Changing a nanobody against small ubiquitin-related modifier

The target is small ubiquitin-related modifier (SUMO): MADEKPKEGVKTENNDHINLKVAGQDGSVVQFKIKRHTPLSKLMKAYCERQGLSMRQIRFRFDGQPINETDTPAQLEMEDEDTIDVFQQQTGGVN

The starting nanobody, numbered sequentially rather than by an antibody scheme: QWQLVESGGGLVQAGGSLRLSCTASGFTFSTFQTAWYRQTAGNEREWVAFINYGGIARYAKSVKGRFTISRDNAKNTVYLQMNSLKPEDTAVYYCATDSSRGQIVVDPEYWGQGTPVTVSS

All structures and outcomes here are computed predictions, and none comes from an experiment.

What does p.Ser100Arg, in the binder's CDR3 loop, do to the starting design, our first baseline?

Result: Predicted binding is reduced. Ser100 only grazes target Lys33, and the mutant cannot be placed reliably. A long, positive side chain may be unwelcome beside that lysine.

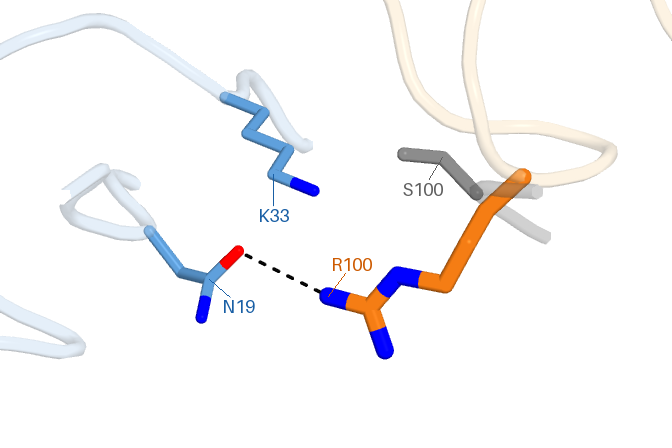
The p.Ser100Arg site, with the old side chain gray, the new one orange, and target Asn19 and Lys33 blue. Here and below, any dashes link polar atoms that lie close in one sampled model; the discussion ignores those that don't recur across predictions.

What about p.Phe29Leu, in CDR1?

Result: The mutant underperforms in silico. Its position is uncertain, and since Phe29 has no lasting contact with the target, the contacts do not explain the loss.

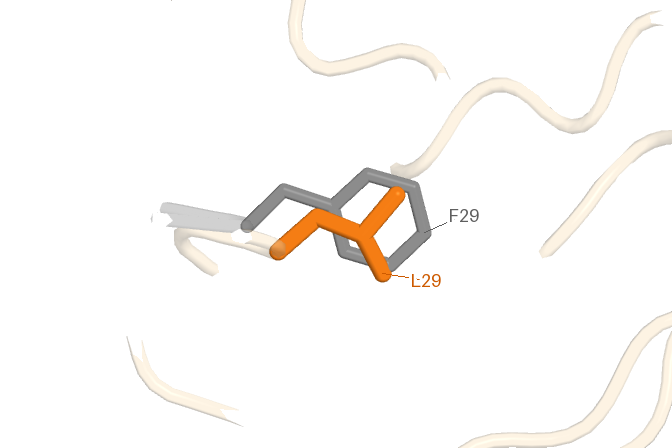
The p.Phe29Leu mutant laid onto the baseline's pose, with no target residue near enough to draw.

How does the CDR3 change p.Val106Met fare?

Result: It reduces predicted binding. Val106 nestles against target Ile34, Lys42 and Leu43 while its backbone hydrogen-bonds to that of Lys33. Methionine leaves no dependable pose, perhaps because it is too long for this patch.

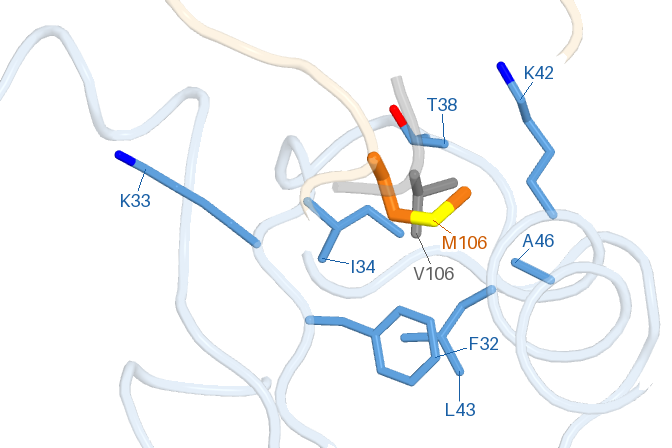
The p.Val106Met change among target Phe32, Ile34, Lys42 and Leu43.

What happens with p.Arg58Glu/p.Gln103Thr, spanning CDR2 and CDR3?

Result: The pair underperforms in silico. Binder Arg58 lies against target Arg50, while Gln103 hydrogen-bonds to target Asn19 and touches Gln31 and Phe32. Threonine may be too short to do likewise, but the mutant's placement is unresolved and neither change is isolated.

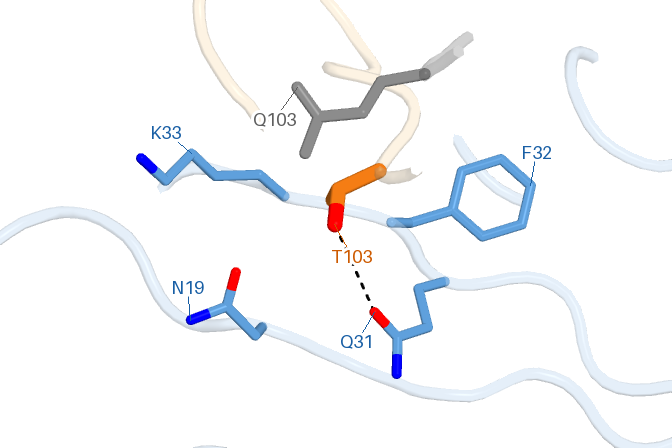
The p.Gln103Thr change beside target Asn19, Gln31 and Phe32.

And p.Phe50Asp, in CDR2?

Result: Predicted binding is greatly improved, and this mutant becomes the baseline. Where binder Phe50 rested against target Arg50, Asp50 forms a salt bridge, suggesting that an opposite charge suits this arginine better than an aromatic ring. In CDR3, Asp98 also gains a salt bridge to target Lys33, and Ser99 gains hydrogen bonds to the same lysine.

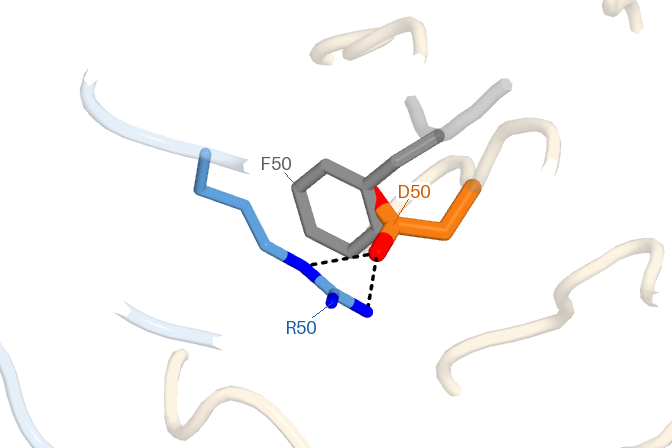
The p.Phe50Asp change next to target Arg50.

With Asp50 in place, what does p.Ser99Thr do in CDR3?

Result: Predicted binding is essentially unchanged, and Ser99 stays. Threonine retains a hydroxyl and the hydrogen bonds to target Lys33, which probably explains the tolerance, although binder Ile104 loses touch with target Val30.

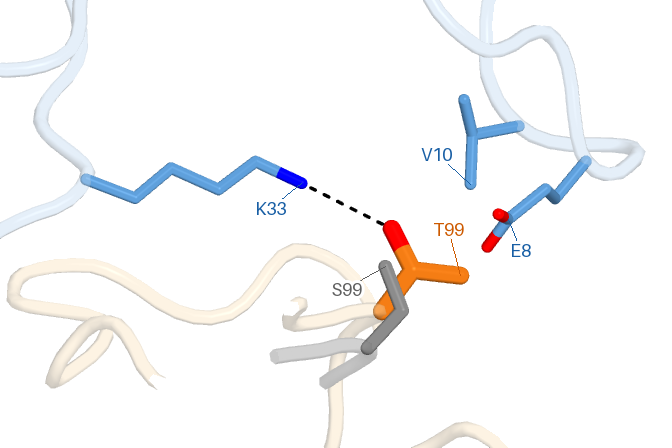
The p.Ser99Thr change with target Glu8, Val10 and Lys33.

What of the neighbouring CDR3 changes p.Ile104Leu/p.Val105Thr?

Result: This mutant underperforms badly in silico. Ile104 pairs its backbone with target Gln31 and Lys33, like an added strand, and lays its side chain against Val30, Phe32 and Arg50. Binder Val105 leans on target Lys33. No convincing pose remains, and either altered branching or added polarity could be responsible.

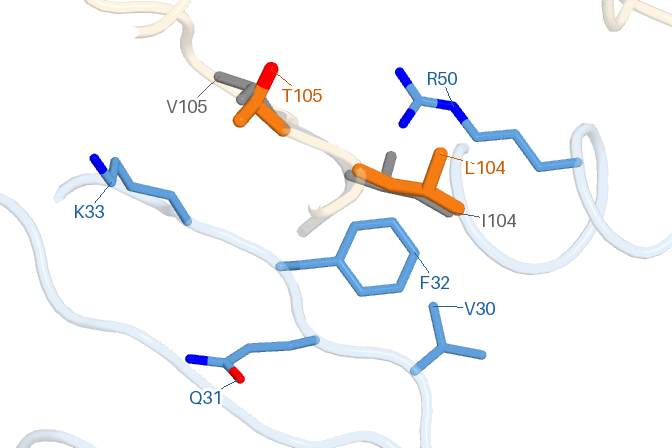
The p.Ile104Leu/p.Val105Thr changes by target Val30 to Lys33 and Arg50.

Where does p.Asp50Phe/p.Ile104Val lead?

Result: Predicted binding is sharply reduced. Phenylalanine cannot form the salt bridge to target Arg50, and valine offers less hydrophobic surface to target Val30 and Phe32. Both may contribute, though the mutant's pose is too uncertain to show how.

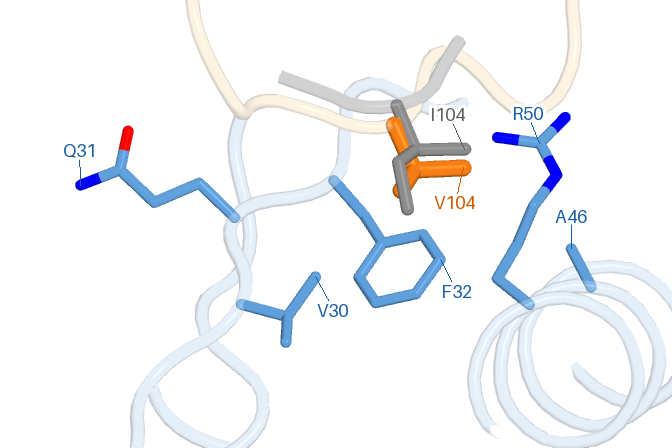
The p.Ile104Val change near target Val30, Phe32 and Arg50.

How does p.Ile104Tyr/p.Val105Asp compare with the baseline?

Result: It underperforms by a wide margin in silico. Both positions keep their target partners, but the binder shifts. Its Asp98 salt bridge and Ser99 backbone hydrogen bond to target Lys33 disappear, while Asp107 gains a bridge to target Lys42. The pair seems to fit only at a cost elsewhere in the loop.

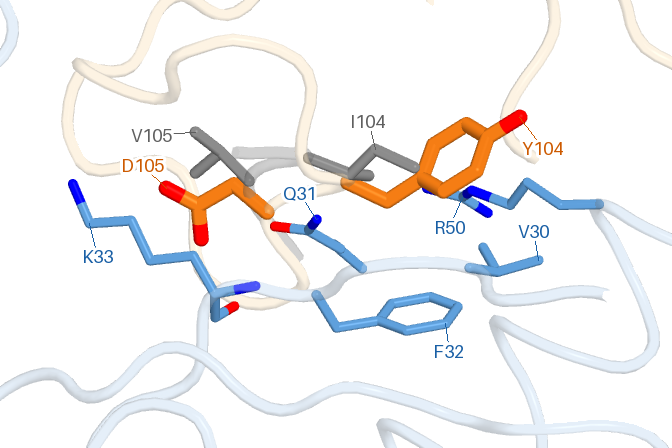
The p.Ile104Tyr/p.Val105Asp changes by target Val30, Phe32, Lys33 and Arg50, with the old binder laid onto the new pose.

What follows from p.Gln103Tyr/p.Val106Thr?

Result: Predicted binding is much reduced. Tyr103 touches target Asn19 without hydrogen-bonding to it. Thr106 adds hydrogen bonds to target Lys33 and Lys42 but gives up valine's contacts with Phe32, Ile34 and Leu43. Binder Ser99 loses its bonds to target Lys33, although Asp107 bridges to Lys42. The new polar contacts apparently cannot repay these losses.

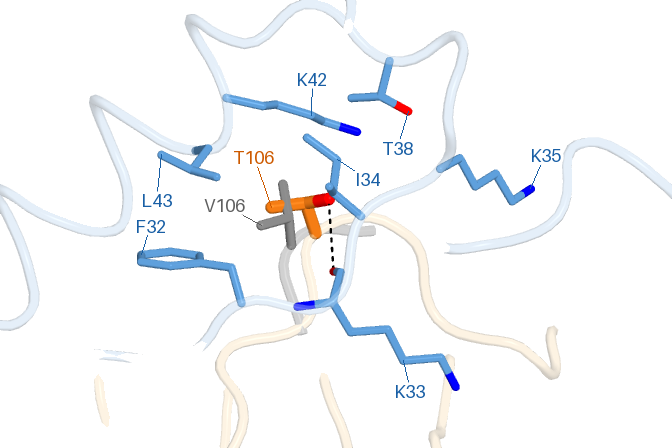
The p.Val106Thr change amid target Phe32, Lys33, Ile34, Lys42 and Leu43.

What if CDR3 carries p.Val105Glu/p.Glu109Asp?

Result: The mutant strongly underperforms in silico. Unlike valine, Glu105 only brushes target Lys33, along with His17. Asp109 turns a faint contact with target Lys35 into a salt bridge, and Asp107 gains one to target Lys42. Yet the pose moves, and target Lys33 loses its Asp98 bridge and Ser99 backbone bond, which may matter more.

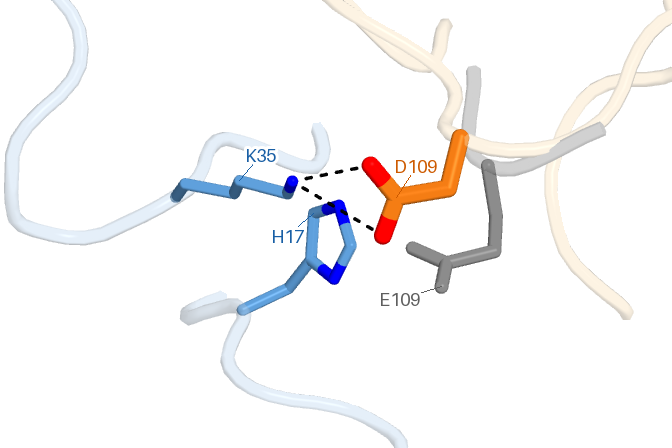
The p.Glu109Asp change with target His17 and Lys35.

How about p.Ser99Tyr/p.Val106Tyr?

Result: Predicted binding is greatly reduced. The complex has no trustworthy arrangement. Large rings could disrupt Ser99's bonds to target Lys33, crowd Val106's place against target Ile34 and Leu43, or both.

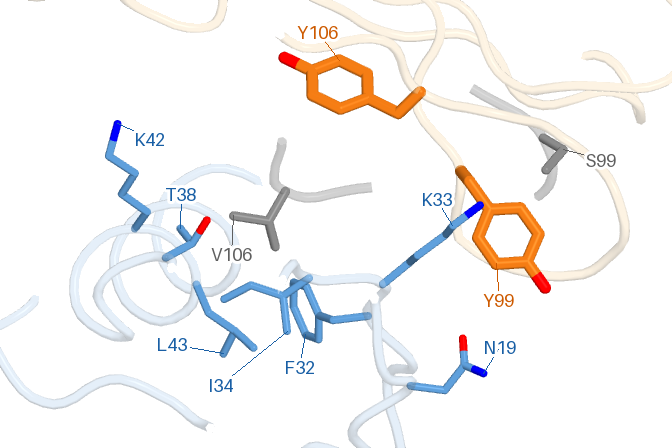
The p.Ser99Tyr/p.Val106Tyr mutant laid onto the baseline's pose, near target Lys33, Ile34 and Leu43.

What does p.Asp98Ile/p.Gln103Tyr bring?

Result: In silico, it underperforms severely. Isoleucine cannot replace Asp98's salt bridge to target Lys33, and tyrosine removes the amide that bonds to target Asn19. Either loss might explain why the binder finds no settled position.

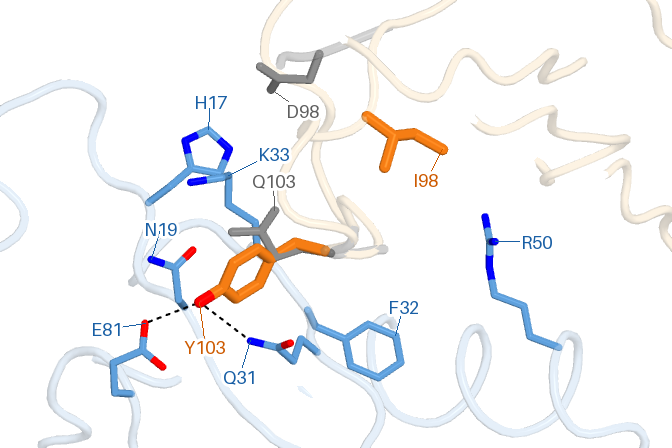
The p.Asp98Ile/p.Gln103Tyr changes with target Asn19, Gln31, Phe32 and Lys33.

What does p.Ile104Val do alone?

Result: Predicted binding is reduced. Val104 keeps the backbone pairing and contacts with target Phe32 and Arg50, but no longer reaches Val30, and binder Ser99 lets go of target Lys33. Isoleucine's extra carbon appears useful. The larger drop when p.Asp50Phe accompanies this change also supports the value of Asp50.

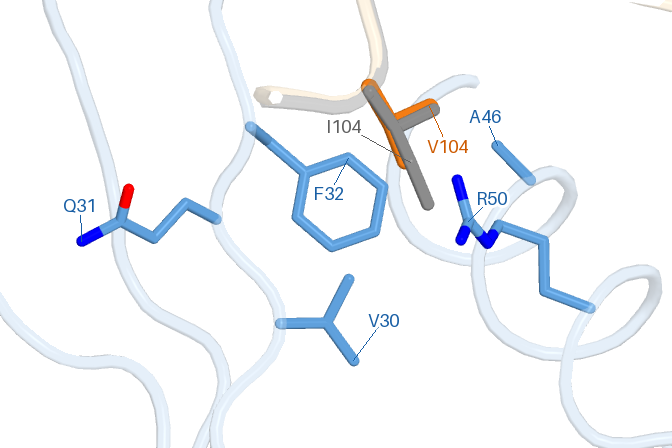
The lone p.Ile104Val change beside target Val30, Phe32 and Arg50.

And p.Tyr59Val, in CDR2?

Result: The mutant matches the baseline in silico and is not kept. Neither residue steadily engages the target, which probably leaves room for variation.

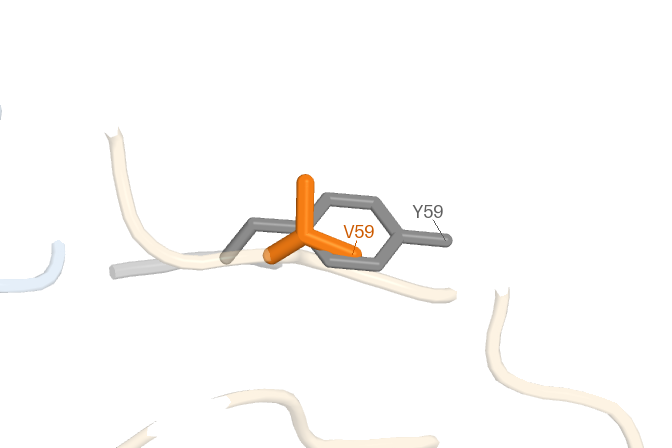
The p.Tyr59Val site, with no target residue close enough to draw.

How does p.Asp98Trp/p.Val106Tyr turn out?

Result: Predicted binding is steeply reduced. The charge that pairs with target Lys33 is gone, and a bulky ring replaces the valine beside target Ile34. Without a credible pose or single changes, their effects cannot be separated.

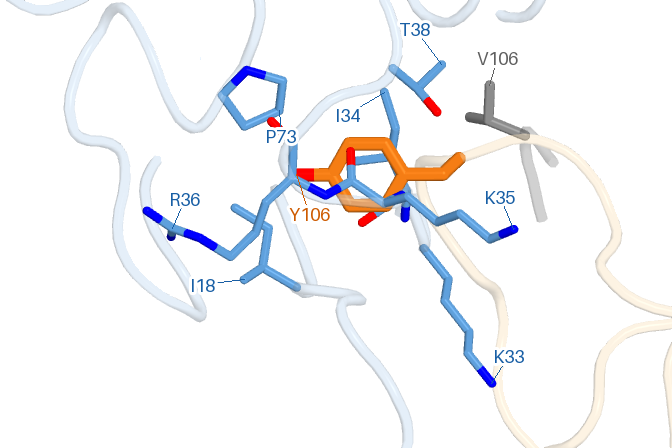
The p.Val106Tyr change near target Lys33, Ile34 and Thr38, with the mutant laid onto the baseline's pose.

What comes of p.Arg58Gln/p.Val106Ile?

Result: It outperforms the baseline in silico and replaces it. Gln58 hydrogen-bonds to target Arg50, plausibly relieving repulsion between two arginines. Ile106 keeps valine's backbone bond and its contacts with target Phe32, Ile34, Lys42 and Leu43, while binder Asp107 gains a salt bridge to Lys42. Neither change can take sole credit.

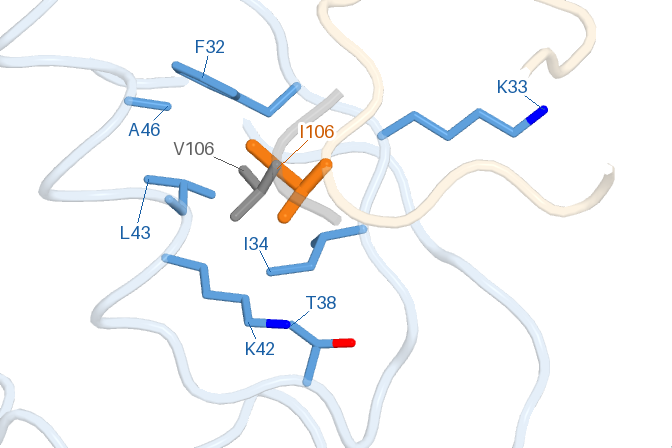
The p.Val106Ile change among target Phe32, Ile34, Lys42 and Leu43.

What is the effect of p.Phe27His, in CDR1?

Result: Predicted binding is about the same, so Phe27 remains. Neither ring makes a persistent target contact, consistent with a peripheral position.

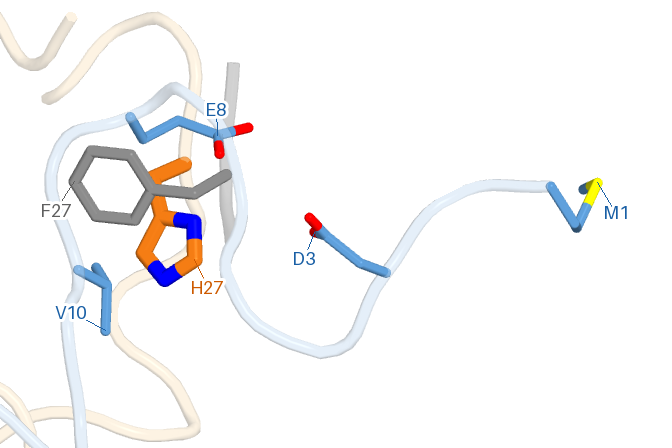
The p.Phe27His change with target Met1, Asp3, Glu8 and Val10.

How does p.Phe27Tyr/p.Ile106Val perform?

Result: It runs level with the baseline in silico and is not adopted. Tyr27 has no stable target partner, and Val106 keeps isoleucine's contacts. The pose shifts, breaking Gln58's bond to target Arg50 and Asp107's bridge to target Lys42, so neither these bonds nor isoleucine itself seems essential.

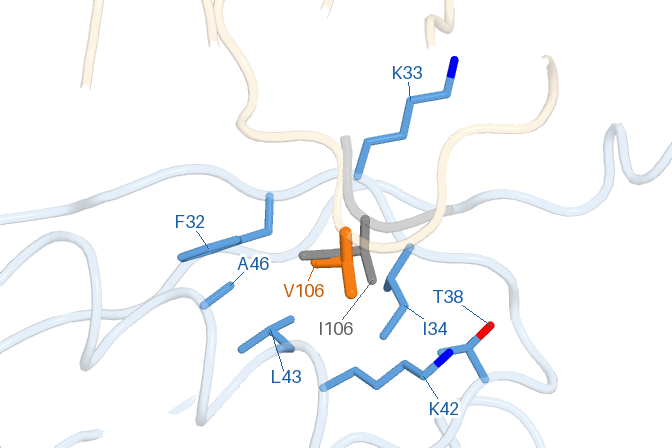
The p.Ile106Val change facing target Phe32, Ile34, Lys42 and Leu43.

The best design overall carries p.Phe50Asp/p.Arg58Gln/p.Val106Ile and far outperforms the start in silico, with an interface predicted at moderate confidence.

Its sequence is: QWQLVESGGGLVQAGGSLRLSCTASGFTFSTFQTAWYRQTAGNEREWVADINYGGIAQYAKSVKGRFTISRDNAKNTVYLQMNSLKPEDTAVYYCATDSSRGQIVIDPEYWGQGTPVTVSS

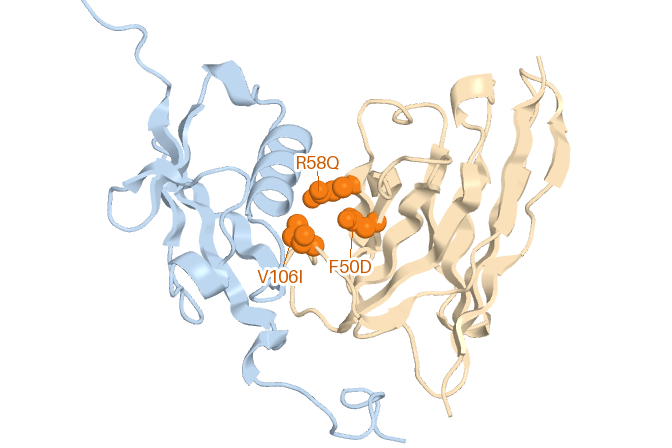
The whole final complex, with the target pale blue, the binder pale orange and side chains that differ from the start as orange spheres.

What, then, does this target want? The predictions favor a CDR3 whose backbone, at positions 104 and 106, pairs with the target strand at Gln31 and Lys33. They prefer isoleucine at 104, reaching target Val30 and Phe32, and valine or isoleucine at 106, against target Ile34 and Leu43. Opposite target Arg50, they favor aspartate at binder position 50, the clearest single gain, and possibly neutral glutamine at 58.

Around target Lys33, they favor binder Asp98 and a small hydroxyl side chain at 99, with Gln103 and Val105 along the strand, though positions 98, 103 and 105 are tested only in paired changes. They disfavor arginine at 100, methionine at 106, valine at 104 and leucine at 29, as well as the combinations that put large aromatic rings into CDR3. New salt bridges to target Lys35 or Lys42 do not rescue predicted binding in mutants that loosen the hold on Lys33.